# Designing a nanobody against the DNA translocase FtsK

Target, the DNA translocase FtsK from Enterobacterales (possibly a single domain): MKRVAPQPENYDLQDDKLYPDAVQFVQTSGRATISGLQRHFRIGYNRAAHLIEAMERKGVVSAPTHDGTRTVIGEVVQ

Starting nanobody (both chains are numbered sequentially): EVQLVESGGRLVRTGGSLRLSCAASGLTLPDSFDSWFRQAPGKEREVVADIEYASGRTWHADFVKGRFTISRDNAKNTVYLQMNSLKPEDTAVYYCARIEDLGRHDKLHWGQGTQVTVSS

Here is the predicted structure of the unmutated complex.
Amino acid sequence: MKRVAPQPENYDLQDDKLYPDAVQFVQTSGRATISGLQRHFRIGYNRAAHLIEAMERKGVVSAPTHDGTRTVIGEVVQ
Amino acid sequence: EVQLVESGGRLVRTGGSLRLSCAASGLTLPDSFDSWFRQAPGKEREVVADIEYASGRTWHADFVKGRFTISRDNAKNTVYLQMNSLKPEDTAVYYCARIEDLGRHDKLHWGQGTQVTVSS
């Protein structure tokens, strides 16, 4: 329960129960930010960062620019 | 422009206590978090604790829970990390950070770091 399995590669955050809700929040709000997740879900920085990173790997949000800017994938459709 | 200056890092013995300070200058946005990170030699930088500016709600990493406490003095625009029951594995450079939610990204402001060394 409290332990993270030692094995998972890039997608162990698929086991995070918040992931579907986090995706919905980011897509609805447009806030692809760690602090936005922290505030909305009342979670710490690490868990929020891991959710955002999982979204990047699954194509929900862009990779960060050098200053950390991310966009929600699909908003750029002209 | 946000500037952060850490202080208070020094050599302490195992079991000792130390308080780090992070003085901030510049405007504080309501959606900000202040955080302490640390980086031990050969390790990745890891978050230790954070505090939400608007609510004062805190979070602490499991490896410091019960030993470290983040707090904030809004009048002095200063964030603290109280470290008790220090262990040699707490030896690291400690950084304060301000994380601002700008809608499309977090803007991270970093201090220059303060060295904490815990001797056995």
């Amino acid at each position: 329960m409290k332990r993270v399995a030692p094995q998972p590669e890039n997608y162990d955050l698929q086991d995070d129960k918040l992931y579907p809700d986090a995706v919905q929040f980011v897509q609805t709000s447009g806030r692809a930010t760690i602090s936005g997740l922290q505030r909305h879900f009342r979670i710490g920085y690490n868990r929020a960062a891991h959710l955002i990173e999982a979204m990047e790997r699954k194509g929900v949000v862009s990779a960060p620019t050098h200053d950390g800017t991310r966009t929600v994938i699909g908003e750029v459709v002209q | 422009e946000v500037q952060l200056v850490e202080s208070g890092g020094r050599l302490v013995r195992t079991g000792g206590s130390l308080r780090l300070s992070c003085a901030a200058s510049g405007l504080t946005l309501p959606d900000s978090f202040d955080s302490w990170f640390r980086q031990a030699p050969g390790k990745e930088r890891e978050v230790v604790a954070d505090i939400e500016y608007a609510s004062g709600r805190t979070w602490h990493a499991d490896f410091v829970k019960g030993r470290f406490t983040i707090s904030r003095d809004n009048a002095k625009n200063t964030v603290y990390l109280q470290m008790n029951s220090l262990k040699p594995e707490d030896t690291a450079v400690y950084y304060c950070a301000r994380i601002e939610d700008l809608g499309r990204h977090d803007k991270l402001h970093w201090g220059q770091g303060t060295q904490v060394t815990v001797s056995s």

All structures and effects on binding described here were computed, not measured.

## 1. F33W

Phe33, in the nanobody's CDR1 loop, rested against target Ser35, Gln38 and Arg39. Tryptophan here was disfavored by the calculation relative to the starting design, the initial reference. No reliable binding pose emerged; the larger ring may have fitted poorly against this helix.

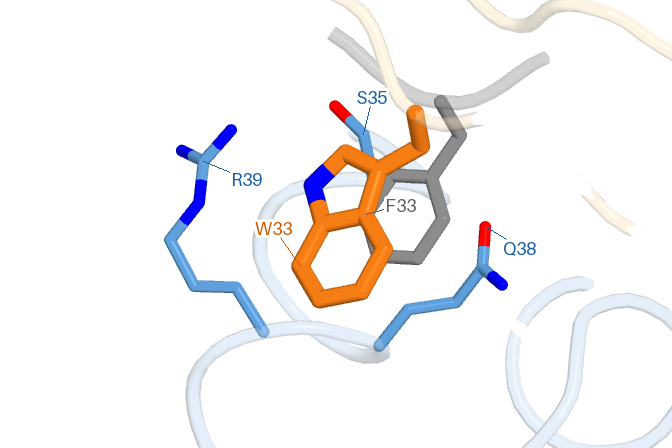
F33W near target Ser35, Gln38 and Arg39, with the old side chain gray, the new one orange and target residues blue. Each close-up shows one of several predicted models, with close polar atoms joined by dashes; the description keeps to bonds found in a majority of the models.

## 2. R57Q

Arg57 in CDR2 lay against target Arg42, bringing like charges together. With glutamine, predicted binding was essentially unchanged, and the reference was kept. Neutral Gln57 still touched Arg42, suggesting that the repulsion had cost little.

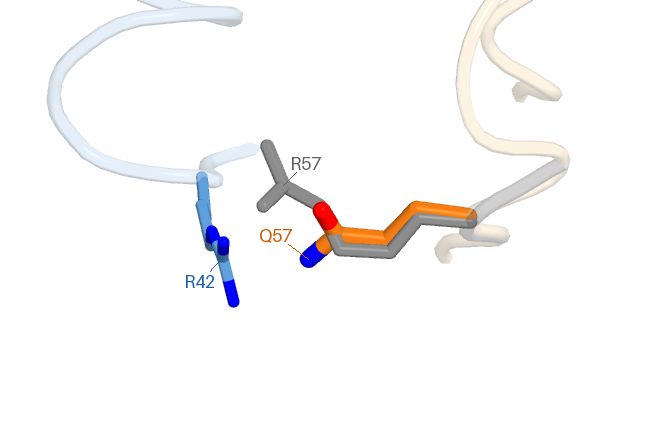
R57Q beside target Arg42, with the old binder superimposed on the new pose.

## 3. D106L

Asp106 in CDR3 contacted target Thr33 and hydrogen-bonded to the Ile34 and Ser35 backbone and the Ser35 side chain. Leucine was predicted to destabilize the complex greatly. The design could not be placed reliably, probably because a hydrocarbon cannot accept hydrogen bonds from the amides exposed at the start of a helix.

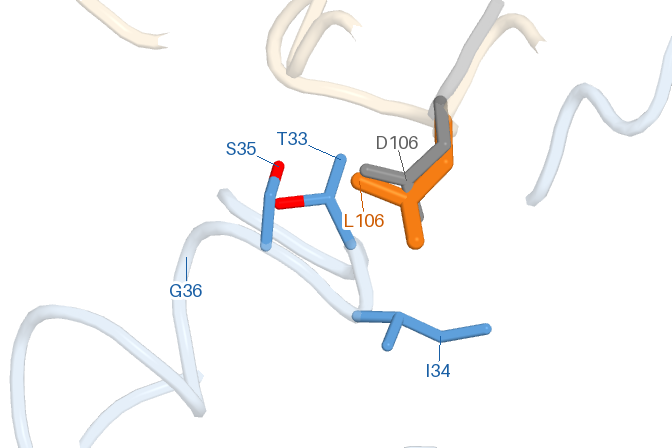
D106L superimposed on the reference pose, near target Thr33, Ile34 and Ser35.

## 4. I99F and D101G

In CDR3, Ile99 touched target Tyr45, while Asp101 formed salt bridges with target Arg31 and Arg39 and hydrogen bonds with Thr33 and the Gly36 backbone. Mutating both was computed to be highly unfavorable. No dependable pose resulted. Loss of the carboxylate was a plausible cause, although Phe99 may have contributed.

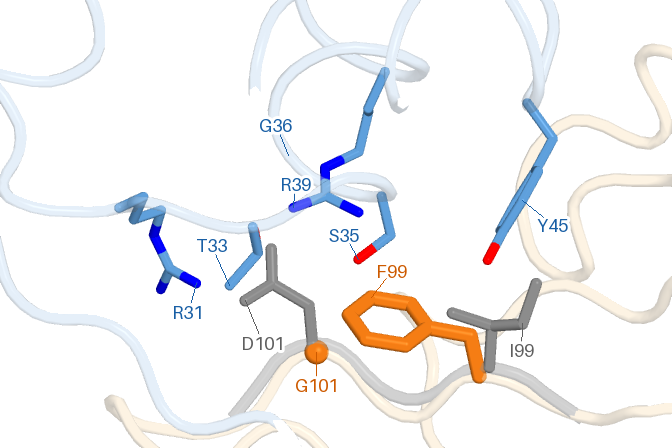
I99F and D101G superimposed on the reference pose, near target Arg31, Arg39 and Tyr45.

## 5. D50I and G103D

Asp50 in CDR2 hydrogen-bonded to target Gln38 and the Tyr45 backbone; Gly103 in CDR3 only grazed the target loop from Gly30 to Thr33. The double mutant was far inferior by the score. Its pose was uncertain, and either a hydrophobic group among polar partners or the loss of a flexible glycine could have been responsible.

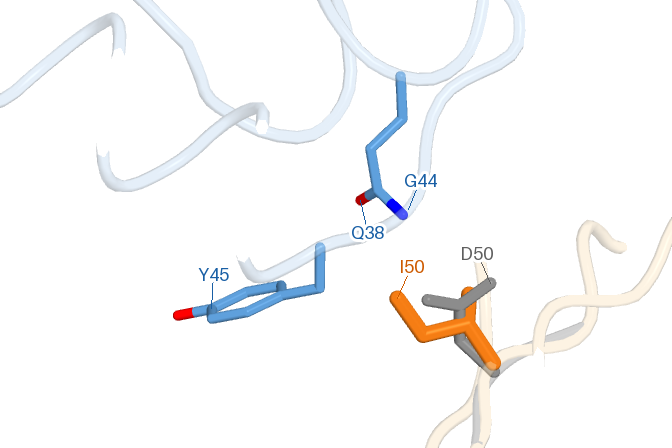
D50I superimposed on the reference pose, near target Gln38, Gly44 and Tyr45.

## 6. D50T and D106K

This design replaced Asp50, the partner of target Gln38 and Tyr45, and Asp106, the partner of target Ile34 and Ser35. Predicted binding was sharply reduced, with no trustworthy pose. Lysine probably suited the backbone amides poorly, but its effect was not separated from that of Thr50.

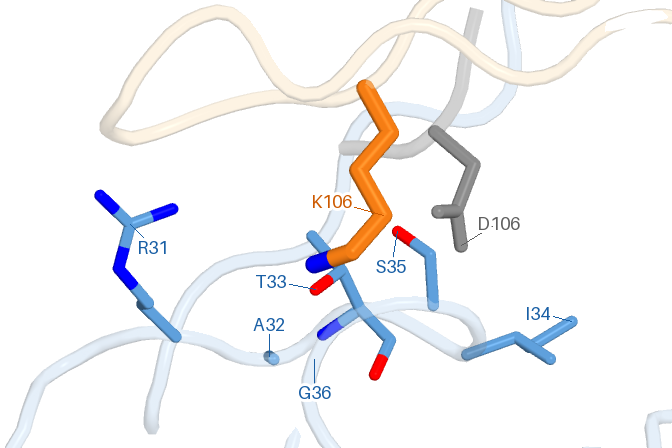
D106K superimposed on the reference pose, near target Thr33, Ile34 and Ser35.

## 7. W59A

Trp59 in CDR2 leaned on target Gly44. Truncation to alanine was computed to be about neutral and was not retained. Ala59 scarcely reached Gly44; elsewhere, binder His105 gained contact with target Asp67, and binder Asp106 lost its packing against Thr33. The indole apparently offered little net benefit.

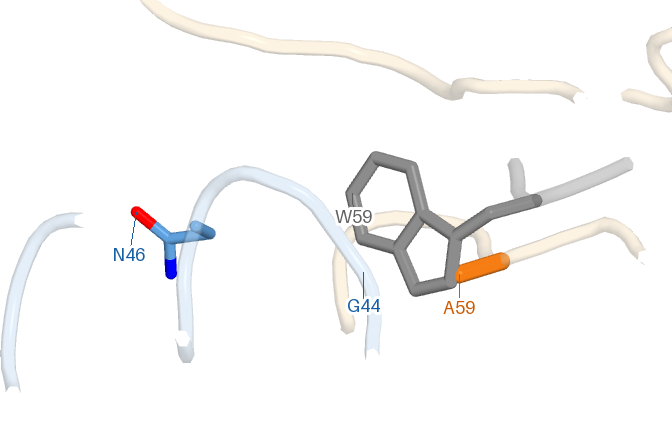
W59A with target Gly44 and Asn46.

## 8. D101L

Asp101, which bridged target Arg31 and Arg39, was now mutated alone. The calculation strongly disfavored leucine and gave no reliable pose. Because leucine has roughly the shape of aspartate, the result pointed to charge and hydrogen bonding as the properties needed here.

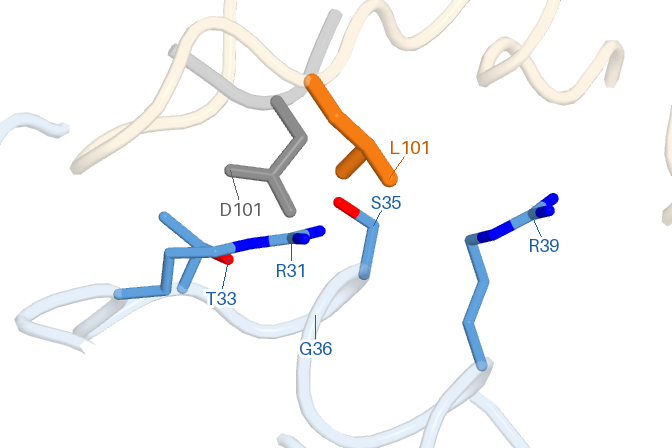
D101L with target Arg31, Thr33, Gly36 and Arg39.

## 9. E52W

Glu52 in CDR2 made only marginal contact with target Arg39. Tryptophan was predicted to destabilize the complex severely, and the binder's placement became uncertain. The sparse original contact did not explain this, though added bulk or lost negative charge may have mattered.

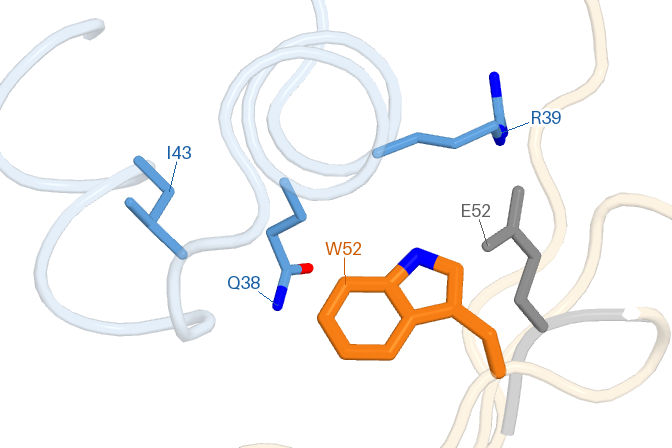
E52W with target Gln38, Arg39 and Ile43.

## 10. D50L

Leucine replaced Asp50, the hydrogen-bond partner of target Gln38 and the Tyr45 backbone. This single mutation was computed to be very unfavorable. No pose was well defined, but a larger, nonpolar side chain probably fitted badly among these polar groups.

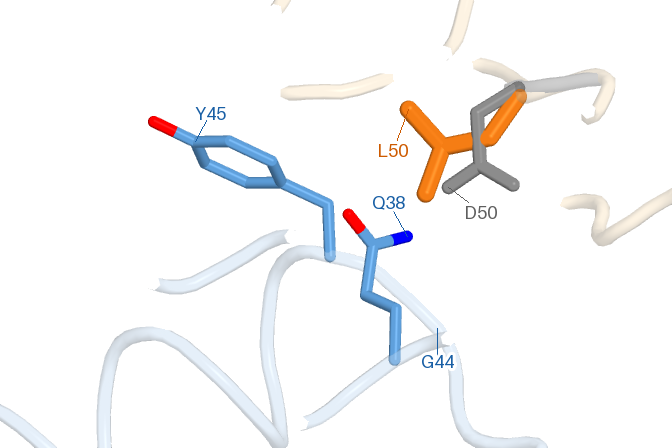
D50L superimposed on the reference pose, near target Gln38, Gly44 and Tyr45.

## 11. D101T and R104L

Asp101 paired with target Arg31 and Arg39. Arg104, also in CDR3, touched target Thr69, formed a salt bridge with Glu75 and hydrogen-bonded to Arg70 backbone to backbone. Replacing both reduced predicted binding and left the pose unresolved. Either lost charge could have contributed.

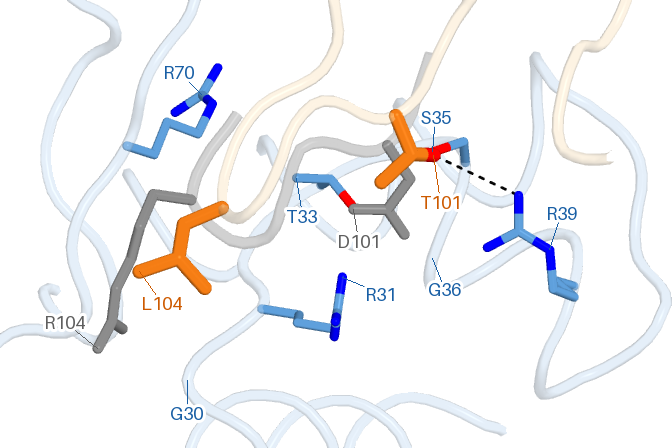
D101T and R104L with target Arg31, Thr33, Arg39 and Arg70.

## 12. F33Y and R57K

Conservative mutations were made at Phe33, against target Ser35, Gln38 and Arg39, and at Arg57, against target Arg42. The design was inferior by the score and lacked a convincing pose. Since position 57 had tolerated glutamine, the added hydroxyl of Tyr33 was the likelier cause, though it was not tested alone.

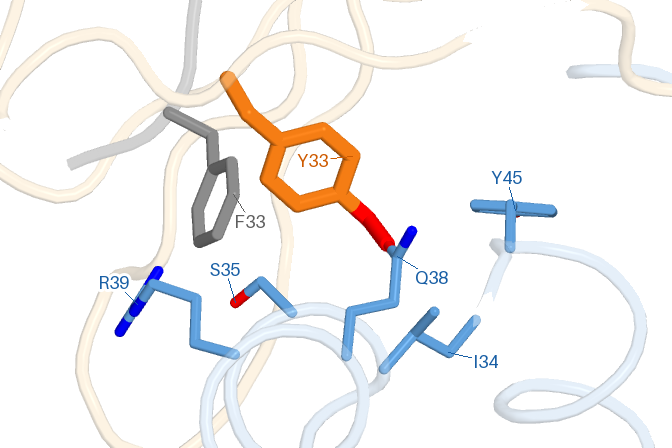
F33Y with target Ser35, Gln38 and Arg39.

## 13. D50F

An aromatic ring replaced the Asp50 carboxylate that bonded to target Gln38 and Tyr45. Predicted binding fell steeply, and no dependable pose was found. As with leucine, hydrophobic bulk appeared unsuited to this site.

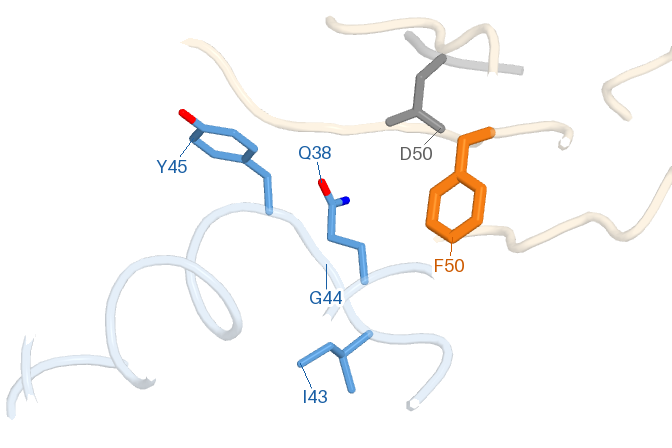
D50F with target Gln38, Ile43, Gly44 and Tyr45.

## 14. W59Y

Trp59, which touched target Gly44, was changed to tyrosine. The mutation was predicted to stabilize the complex, and this design became the reference. Tyr59 lay along target Arg42, Ile43 and Gly44 and hydrogen-bonded to the Arg42 backbone. The phenol seemed to complement this loop in a way that neither tryptophan nor alanine had.

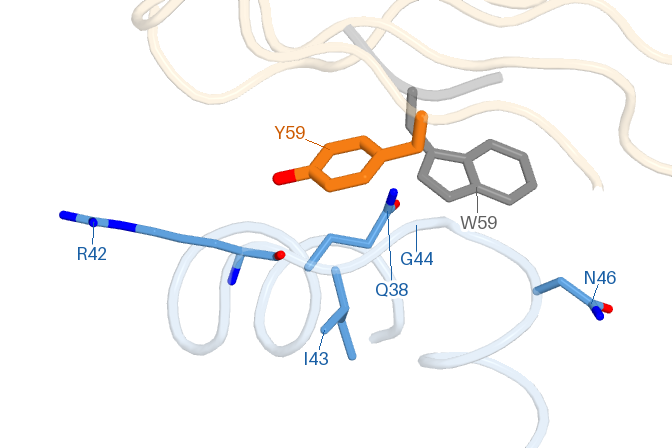
W59Y with target Arg42, Ile43 and Gly44.

## 15. Y59W and H105R

Tyr59, lying along target Arg42 to Gly44, reverted to tryptophan. His105 in CDR3, which touched target Asp67, Gly68 and Thr69 and hydrogen-bonded to Thr69, became arginine. The calculation disfavored the pair. Trp59 kept only the Gly44 contact, while Arg105 exchanged the Thr69 hydrogen bond for one to the Asp67 backbone. Given design 14, the reversion could have explained the decline.

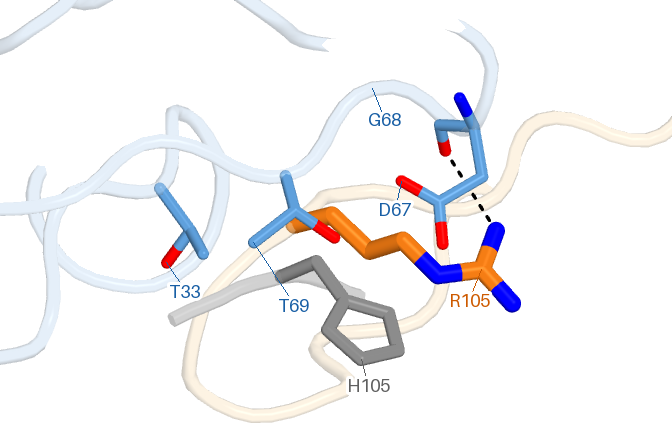
H105R with target Asp67, Gly68 and Thr69.

## 16. D101L

In the Tyr59 reference, Asp101 still engaged target Arg31, Thr33, Gly36 and Arg39. Leucine was again far inferior by the score, with no reliable pose. The gain at position 59 apparently could not offset the loss of this polar network.

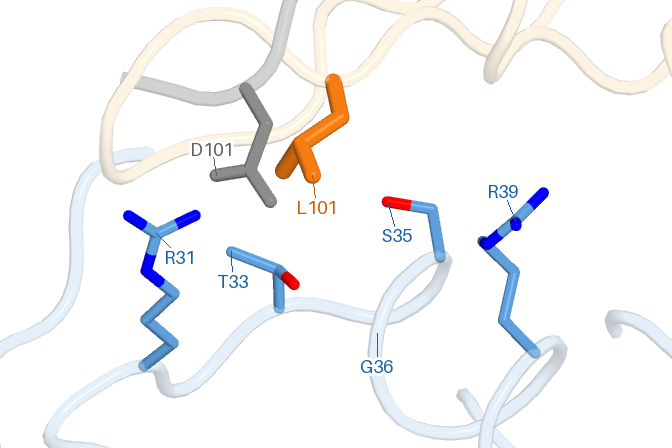
D101L with target Arg31, Thr33, Gly36 and Arg39.

## 17. H105R and L108Y

His105 contacted the target loop from Asp67 to Thr69, whereas Leu108, also in CDR3, hardly reached target Tyr45. Together, the mutations were computed to be favorable, and the design, which retained Tyr59, became the reference. Arg105 formed a salt bridge with Asp67, and Tyr108 packed against and hydrogen-bonded to Tyr45, although binder Asp31 lost a salt bridge to target Arg39. Charge pairing, aromatic contact or both may have helped; neither mutation was tested alone.

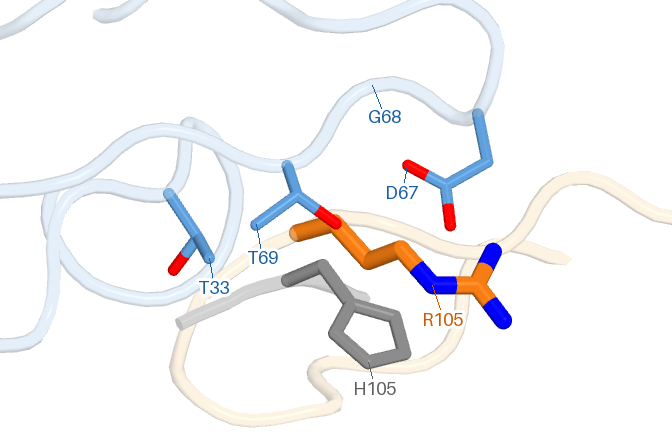
H105R with target Thr33, Asp67, Gly68 and Thr69.

## 18. D50S

Asp50, still bonded to target Gln38 and Tyr45, was shortened to serine. The design was comparable by the score, so the reference kept aspartate. Ser50 made little contact with either partner, and binder Val47 and Asp106 lost packing against target Asn46 and Ile34, respectively. The Asp50 hydrogen bonds therefore seemed dispensable, and the earlier penalties more likely reflected bulk or hydrophobicity.

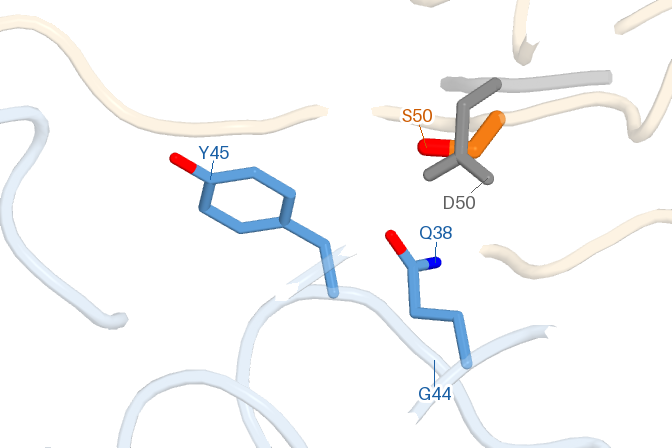
D50S with target Gln38, Gly44 and Tyr45.

## 19. D50M and Y59W

Methionine replaced Asp50 beside target Gln38 and Tyr45, and tryptophan replaced Tyr59 along target Arg42 to Gly44. Predicted binding was greatly reduced. Met50 touched both partners without hydrogen bonding, and Trp59 reached only Gly44. Binder Val47 and Ile99 lost packing against target Asn46 and Tyr45, respectively, while binder Asp106 shifted its packing from Ile34 to Ser35. Both mutations probably contributed.

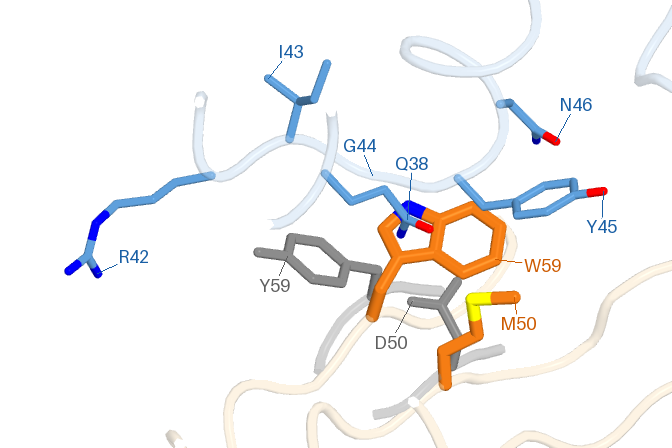
D50M and Y59W with target Gln38, Arg42, Gly44 and Tyr45.

## The final design and what the predictions favor

The best was design 17, carrying W59Y, H105R and L108Y: EVQLVESGGRLVRTGGSLRLSCAASGLTLPDSFDSWFRQAPGKEREVVADIEYASGRTYHADFVKGRFTISRDNAKNTVYLQMNSLKPEDTAVYYCARIEDLGRRDKYHWGQGTQVTVSS

It was far superior to the starting nanobody by the score, and its interface was predicted with moderate confidence.

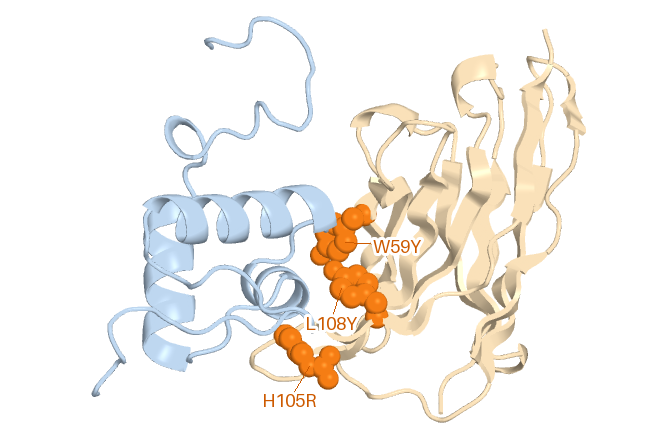
The final complex, with the target pale blue, the binder pale orange and side chains that differ from the start shown as orange spheres.

The predictions favored a polar core in CDR3: Asp101 pairing with target Arg31 and Arg39, and Asp106 accepting hydrogen bonds at the start of the helix bearing Ile34 and Ser35. Around this core, they favored phenylalanine at binder position 33 and tyrosine at 59. Packing may have mattered most for Tyr59, since its hydrogen bond was absent from the final model. Arg105 and Tyr108 were favored as a pair, the first meeting target Asp67 and the second joining binder Phe37, Val47 and Ile99 around target Tyr45.

Binder position 50 suited a small polar residue, either aspartate or serine, and position 57 accepted glutamine as readily as arginine. The calculations argued against leucine at 101 or 106, large hydrophobic residues at 50, and tryptophan at 33 or 52 or in place of Tyr59.